The target is a MaoC-like domain-containing protein from Burkholderiaceae.

Target sequence: MDSVRRFATLAGDMNPLHHDEALAESTRFGGLIVSGTHYSALMMGMVATFLSERRAALGLEFEFQFRKAVAAGETVTMAWRIVAIEPSPKLKGDVVRLEGTLCNAAGDVCVIAKSMSLSLPDDAIAAA

Starting minibinder sequence: PRPRPSKKGSWYAIFEGMTRAEVRADVDEMYGPEDADPNIRREILENEAGNHYVELTRRVRLDA

The two are predicted to dock like this:
Amino acid sequence: MDSVRRFATLAGDMNPLHHDEALAESTRFGGLIVSGTHYSALMMGMVATFLSERRAALGLEFEFQFRKAVAAGETVTMAWRIVAIEPSPKLKGDVVRLEGTLCNAAGDVCVIAKSMSLSLPDDAIAAA
Amino acid sequence: PRPRPSKKGSWYAIFEGMTRAEVRADVDEMYGPEDADPNIRREILENEAGNHYVELTRRVRLDA
């Protein structure tokens, strides 16, 4: 399935490096590369899925550093670790901070990420 | 290489002094068991100070 081109189009990223194989092959990348919007969205989805398993969760902040391009067709490993869980009486929930990476098959760190989310009691959204 | 924890990150205080099994039990209680998404692997790791932390991983093929 051609997810690289489809995701880039859906995200509005029409950089030819994600779409035009002939052009991309002529560059130092030697072929299509994945849009940063693609794997940053997948990384954000990991946090959202994890935090929303038992409780409602709202993303507050994400930061990404794109350090190395990711070739189309590559298998990547995305990882997040929880670095802080801090109760917030003001926000009526827990502020959860994570630090993340995306590594290519060779073990290179291609993305460094940070996130901050609000974890809410199960009934907080329904009460609204 | 895995990211190093923050020296002043509060997650150490939450998990400090807990065994690996105790951390997993707390995380599973707060955020549910790992089987909610079979593509995500949850691990309990130990930093150089001997404190435990939770790491989530997912492997994905980004098809052309």

All structures are modeled, and the effects on binding are estimates that no experiment has tested.

The first mutant is G9→K + V54→I. Binder loop residue G9 has no lasting contact, while V54, in the second strand, meets target I82 through both its side chain and a backbone hydrogen bond. The pair is predicted to be tolerated, and the start remains the working design. K9 only grazes target E86, and I54 keeps both contacts, probably because isoleucine closely resembles valine.

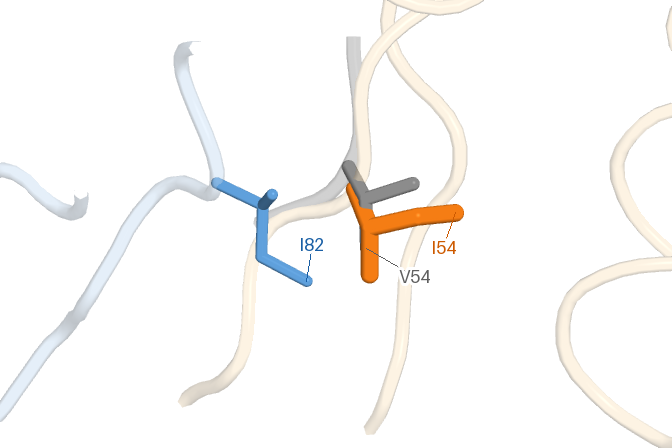
V54→I beside target I82, with the old side chain gray, the new one orange and the target blue. Each close-up shows one of several predicted models, with close polar atoms joined by dashes; a bond that most other predictions lack is treated as absent in the text.

R58→F + L62→Y alters the same strand, where R58 lies against target M46 and M78, and L62 against target V34, H38 and V76. Predicted binding is weaker. The mutant cannot be placed reliably, so crowding by the rings is only a possible explanation.

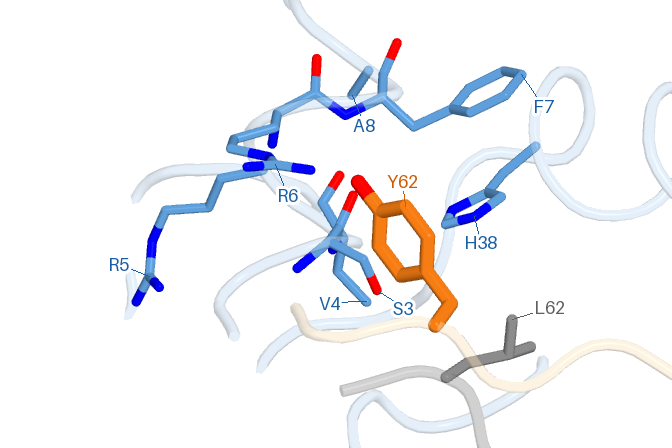
L62→Y, laid onto the earlier design's pose, with target S3 through A8 and H38.

In I14→R + Y53→H, the original loop isoleucine touches target I85 and the strand tyrosine touches target R81. This mutant is predicted to bind worse. Its position is uncertain, though either substitution could sacrifice useful packing.

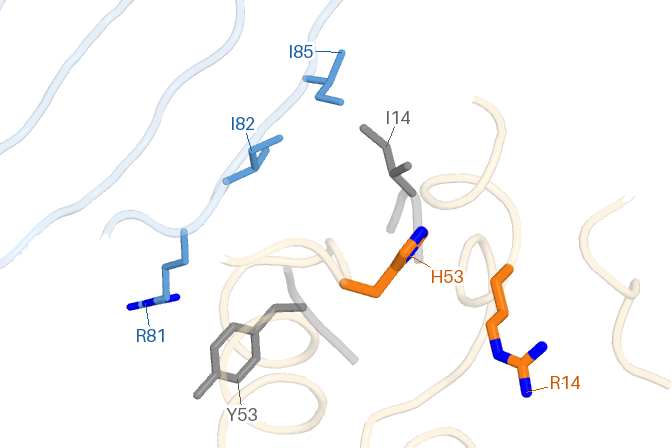
I14→R + Y53→H with target R81, I82 and I85.

R4→D + E55→F replaces a loop arginine with no regular partner and a strand glutamate that skims target W80 and R81. The result is a predicted loss. No dependable bound structure emerges to explain it.

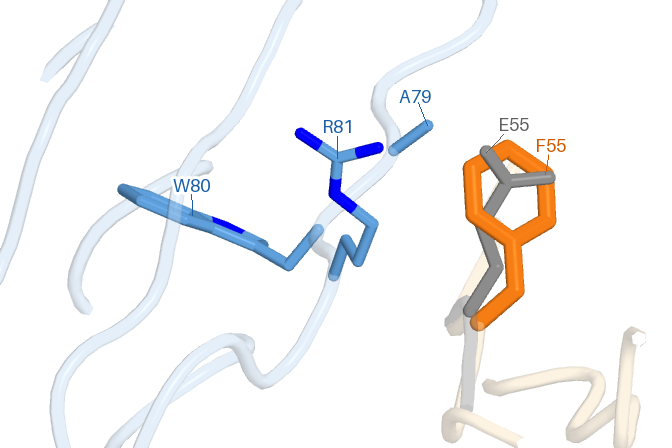
E55→F with target A79, W80 and R81.

I14→V + A36→H changes loop residues resting on target I85 and E53, respectively. Predicted affinity is about the same, and neither is kept. V14 loses its contact while H36 adds a hydrogen bond to target E53, so the effects may cancel.

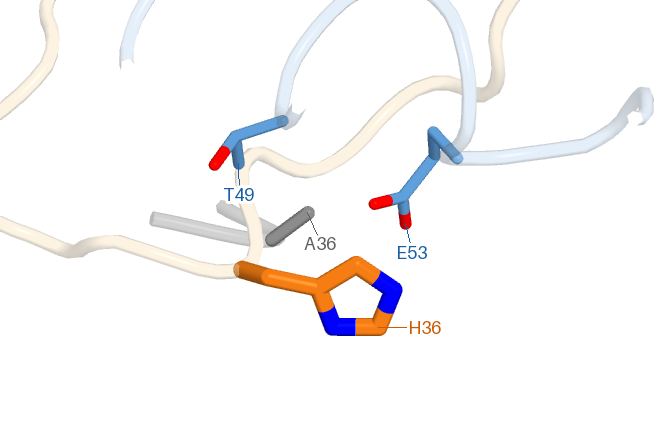
A36→H with target T49 and E53.

S10→E + V54→M replaces a loop serine that brushes target V83 and the valine paired with target I82. Predicted binding holds level, leaving the working design as it is. E10 finds no partner. M54 touches target F50 as well as I82 but loses the backbone hydrogen bond, perhaps an even trade.

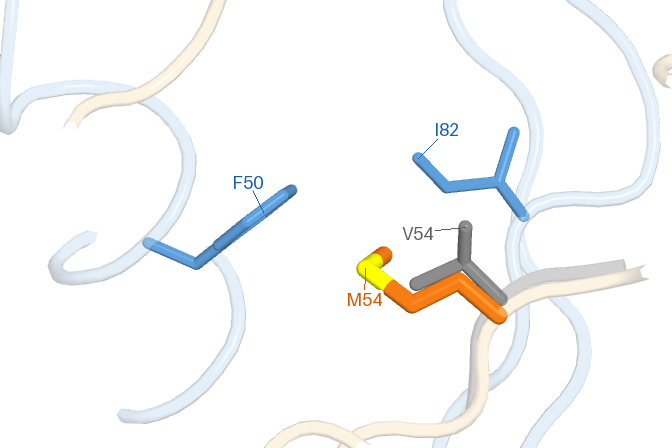
V54→M with target F50 and I82.

In R42→P + L62→K, the first-strand arginine lies on target F50, and the leucine sits among target V34, H38 and V76. The combination is predicted to be damaging. The new contacts are unresolved, but proline could disrupt the strand, and lysine could bring charge into a largely nonpolar site.

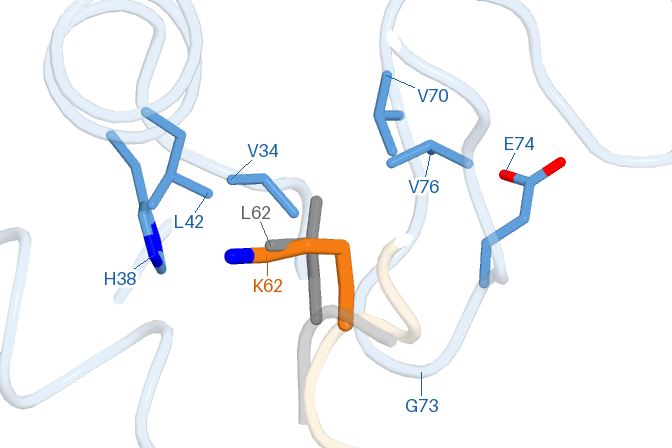
L62→K among target residues including V34, H38 and V76.

P3→E + M30→W involves a loop proline with no persistent contact and a helix methionine at the fringe of target R54 and R55. Predicted affinity hardly moves, and the pair is set aside. W30 settles against target R55 and D94, possibly offset as binder R4 nears the like-charged target R55 and binder V54 loses its packing on target I82.

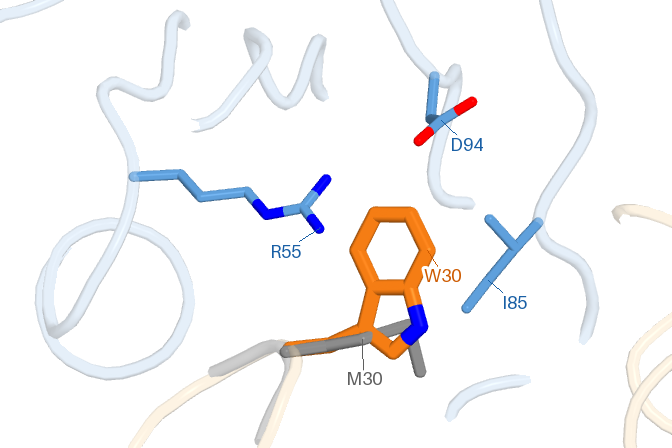
M30→W with target R55, I85 and D94.

W11→V shrinks a loop residue that leans on target V83. It is predicted to be tolerated but is not retained. Valine scarcely reaches that residue, suggesting that the tryptophan's packing brings little net benefit.

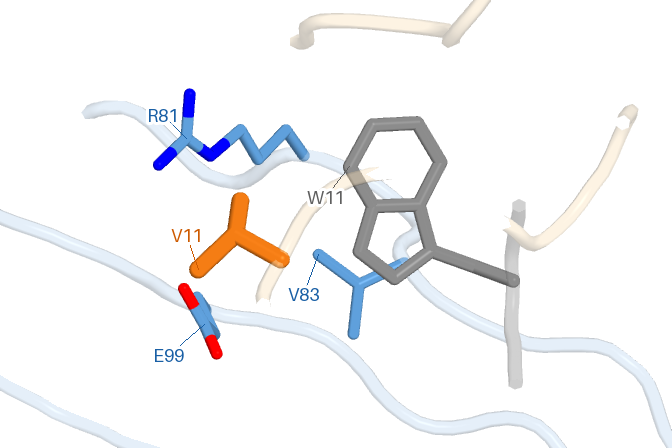
W11→V, with the old binder laid onto the new pose, near target R81, V83 and E99.

Y31→F + D37→F changes a helix tyrosine lying on target F50 and L51 and a loop aspartate just grazing target T49. Predicted binding is far stronger, and this becomes the working design. F31 adds target I85 and V96 to its contacts, while F37 covers target T49, F50 and E53. Binder M30 and I40 also gain packing, although binder R42 loosens from target F50 and binder R59 loses a hydrogen bond. Shedding a hydroxyl and a charge probably makes this largely hydrophobic patch easier to bury.

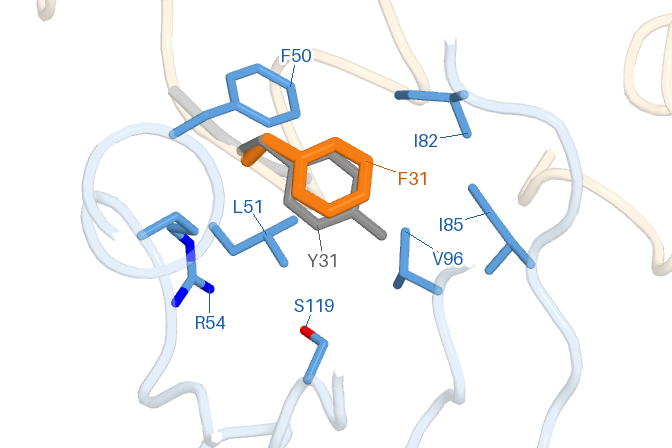
Y31→F among target residues including F50, L51, I85 and V96.

Y53→D + R61→H alters the tyrosine on target R81 and a second-strand arginine that skims target G73, E74 and T75. Predicted affinity is much lower. No trustworthy placement is found. Both mutants that replace binder Y53 fare poorly, hinting that its ring matters, though neither isolates it.

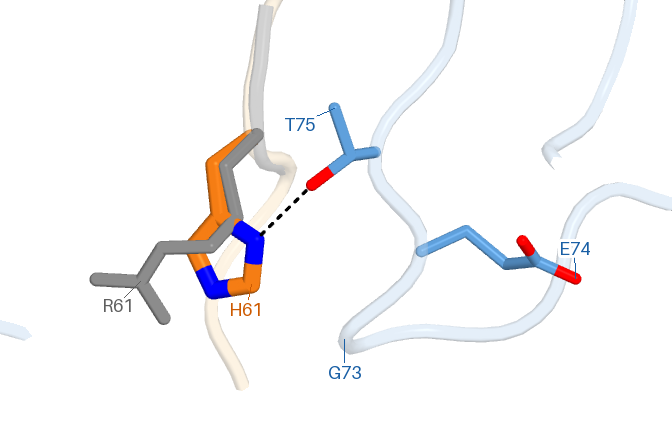
R61→H with target G73, E74 and T75.

F37→D returns aspartate to the position covering target T49, F50 and E53. The mutant is predicted to bind worse, so F37 stays. Aspartate holds only target T49. This single substitution shows that F37 contributes in its own right, probably through the broad surface its ring buries.

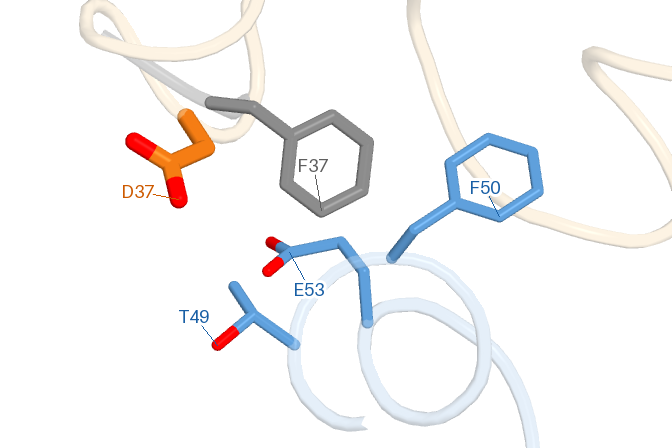
F37→D with target T49, F50 and E53.

In L56→M + D63→H, the strand leucine rests on target F50 and W80, and the loop aspartate has backbone hydrogen bonds with target S3 and V4. A predicted loss follows. Both new residues keep those partners, and although binder I14 slips off target A84, other contacts form, so the cause is unclear.

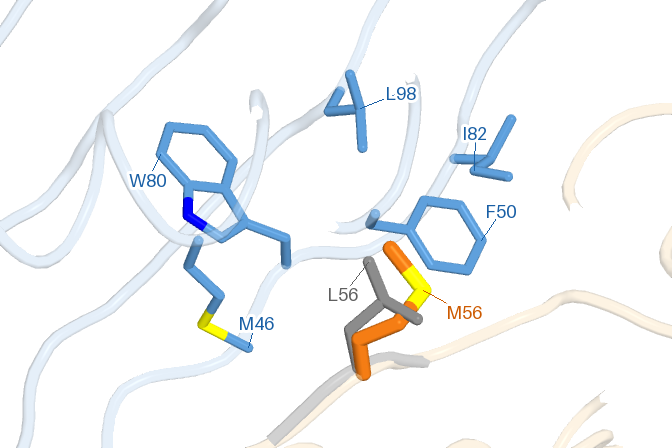
L56→M with target M46, F50, W80, I82 and L98.

V54→W + L56→E replaces the valine against target I82 and the leucine against target F50 and W80, both also paired with the target's backbone. The substitutions are predicted to be severely damaging. The binding geometry is uncertain, but glutamate would be costly to bury here, and tryptophan may be too bulky where isoleucine and methionine fit.

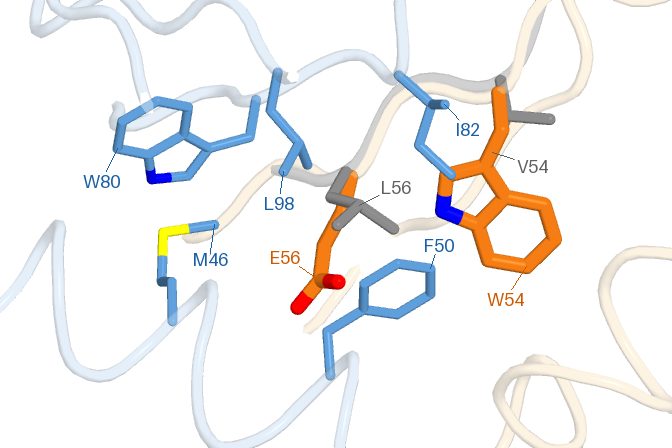
V54→W + L56→E with target M46, F50, W80, I82 and L98.

W11→K revisits the loop tryptophan on target V83. Predicted affinity is higher, and K11 joins the working design. Lysine forms a salt bridge with target E99. Since valine was neutral here, albeit in the starting design, the charge pair is a likelier cause than removal of the ring.

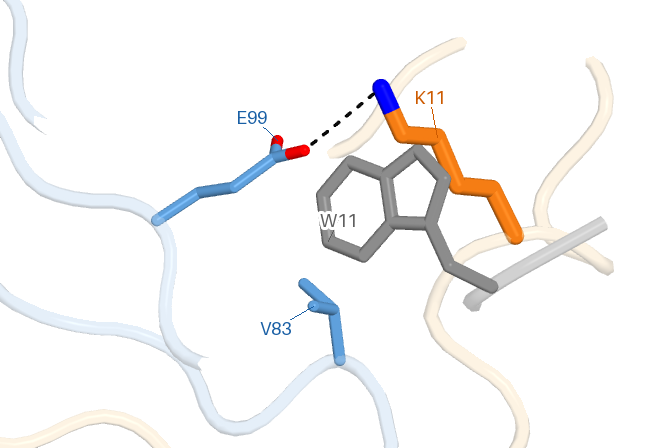
W11→K with target V83 and E99.

A13→E + R42→V changes a loop alanine with no stable contact and the strand arginine that now only brushes target F50. This mutant is predicted to bind better, and both substitutions carry forward. E13 stays unpartnered while V42 nestles against target F50, though binder I14 and F31 lose contact with target V83 and V96, respectively. Valine suits both a strand and an aromatic neighbor, which may explain the result, but its effect is not isolated.

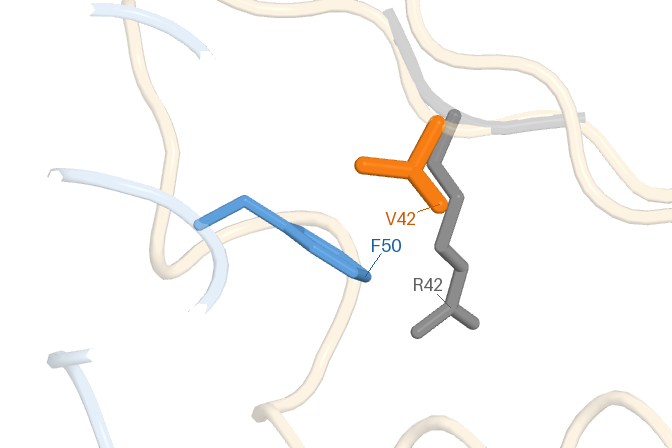
R42→V beside target F50.

D26→F + E55→I replaces a helix aspartate with no regular partner and a strand glutamate that now forms a salt bridge with target R81. The pair is predicted to be advantageous and is kept. F26 lies on target I85 and I55 on target A79, while binder I14 regains target V83 and binder A64 pairs with the backbone of target M1. The added contacts seem to outweigh the lost salt bridge, though the credit cannot be divided.

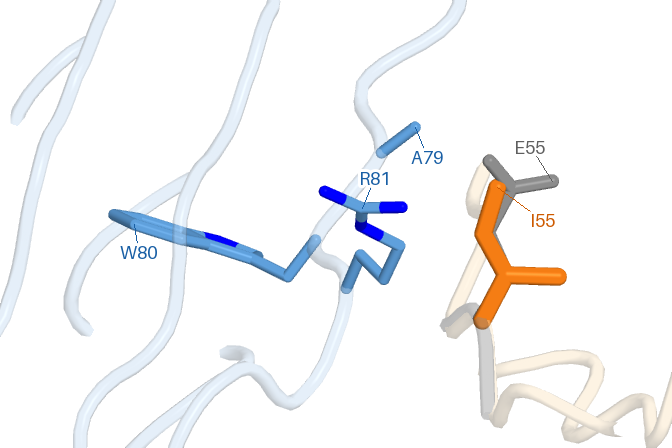
E55→I with target A79, W80 and R81.

The best design of the series carries W11→K + A13→E + D26→F + Y31→F + D37→F + R42→V + E55→I. Its interface is modeled with confidence, and its predicted binding is far stronger than that of the start.

Final sequence: PRPRPSKKGSKYEIFEGMTRAEVRAFVDEMFGPEDAFPNIRVEILENEAGNHYVILTRRVRLDA

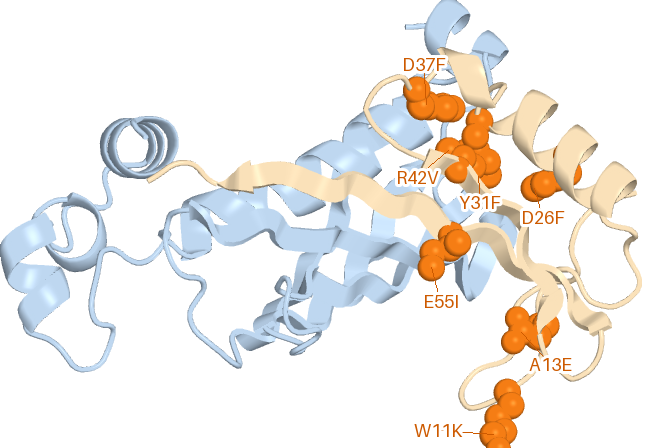
The final complex, with the target pale blue, the binder pale orange and side chains that differ from the start as orange spheres.

The predictions favor a binder whose second strand pairs with the target's backbone through positions 54, 56, 58, 60 and 62, with medium-sized nonpolar side chains at 54, 56 and 62. They also favor hydrophobic cover around target F50 and I85. The clearest case is phenylalanine at binder position 37, while F26, F31 and V42, like I55 on the strand, have support only from paired substitutions. At the edge, they favor lysine at binder position 11, within reach of target E99.

With less certainty, because each comes from a double mutant, the predictions argue against charge at binder positions 56 and 62, large rings at 54, 58 and 62, proline at 42, and giving up the tyrosine at 53.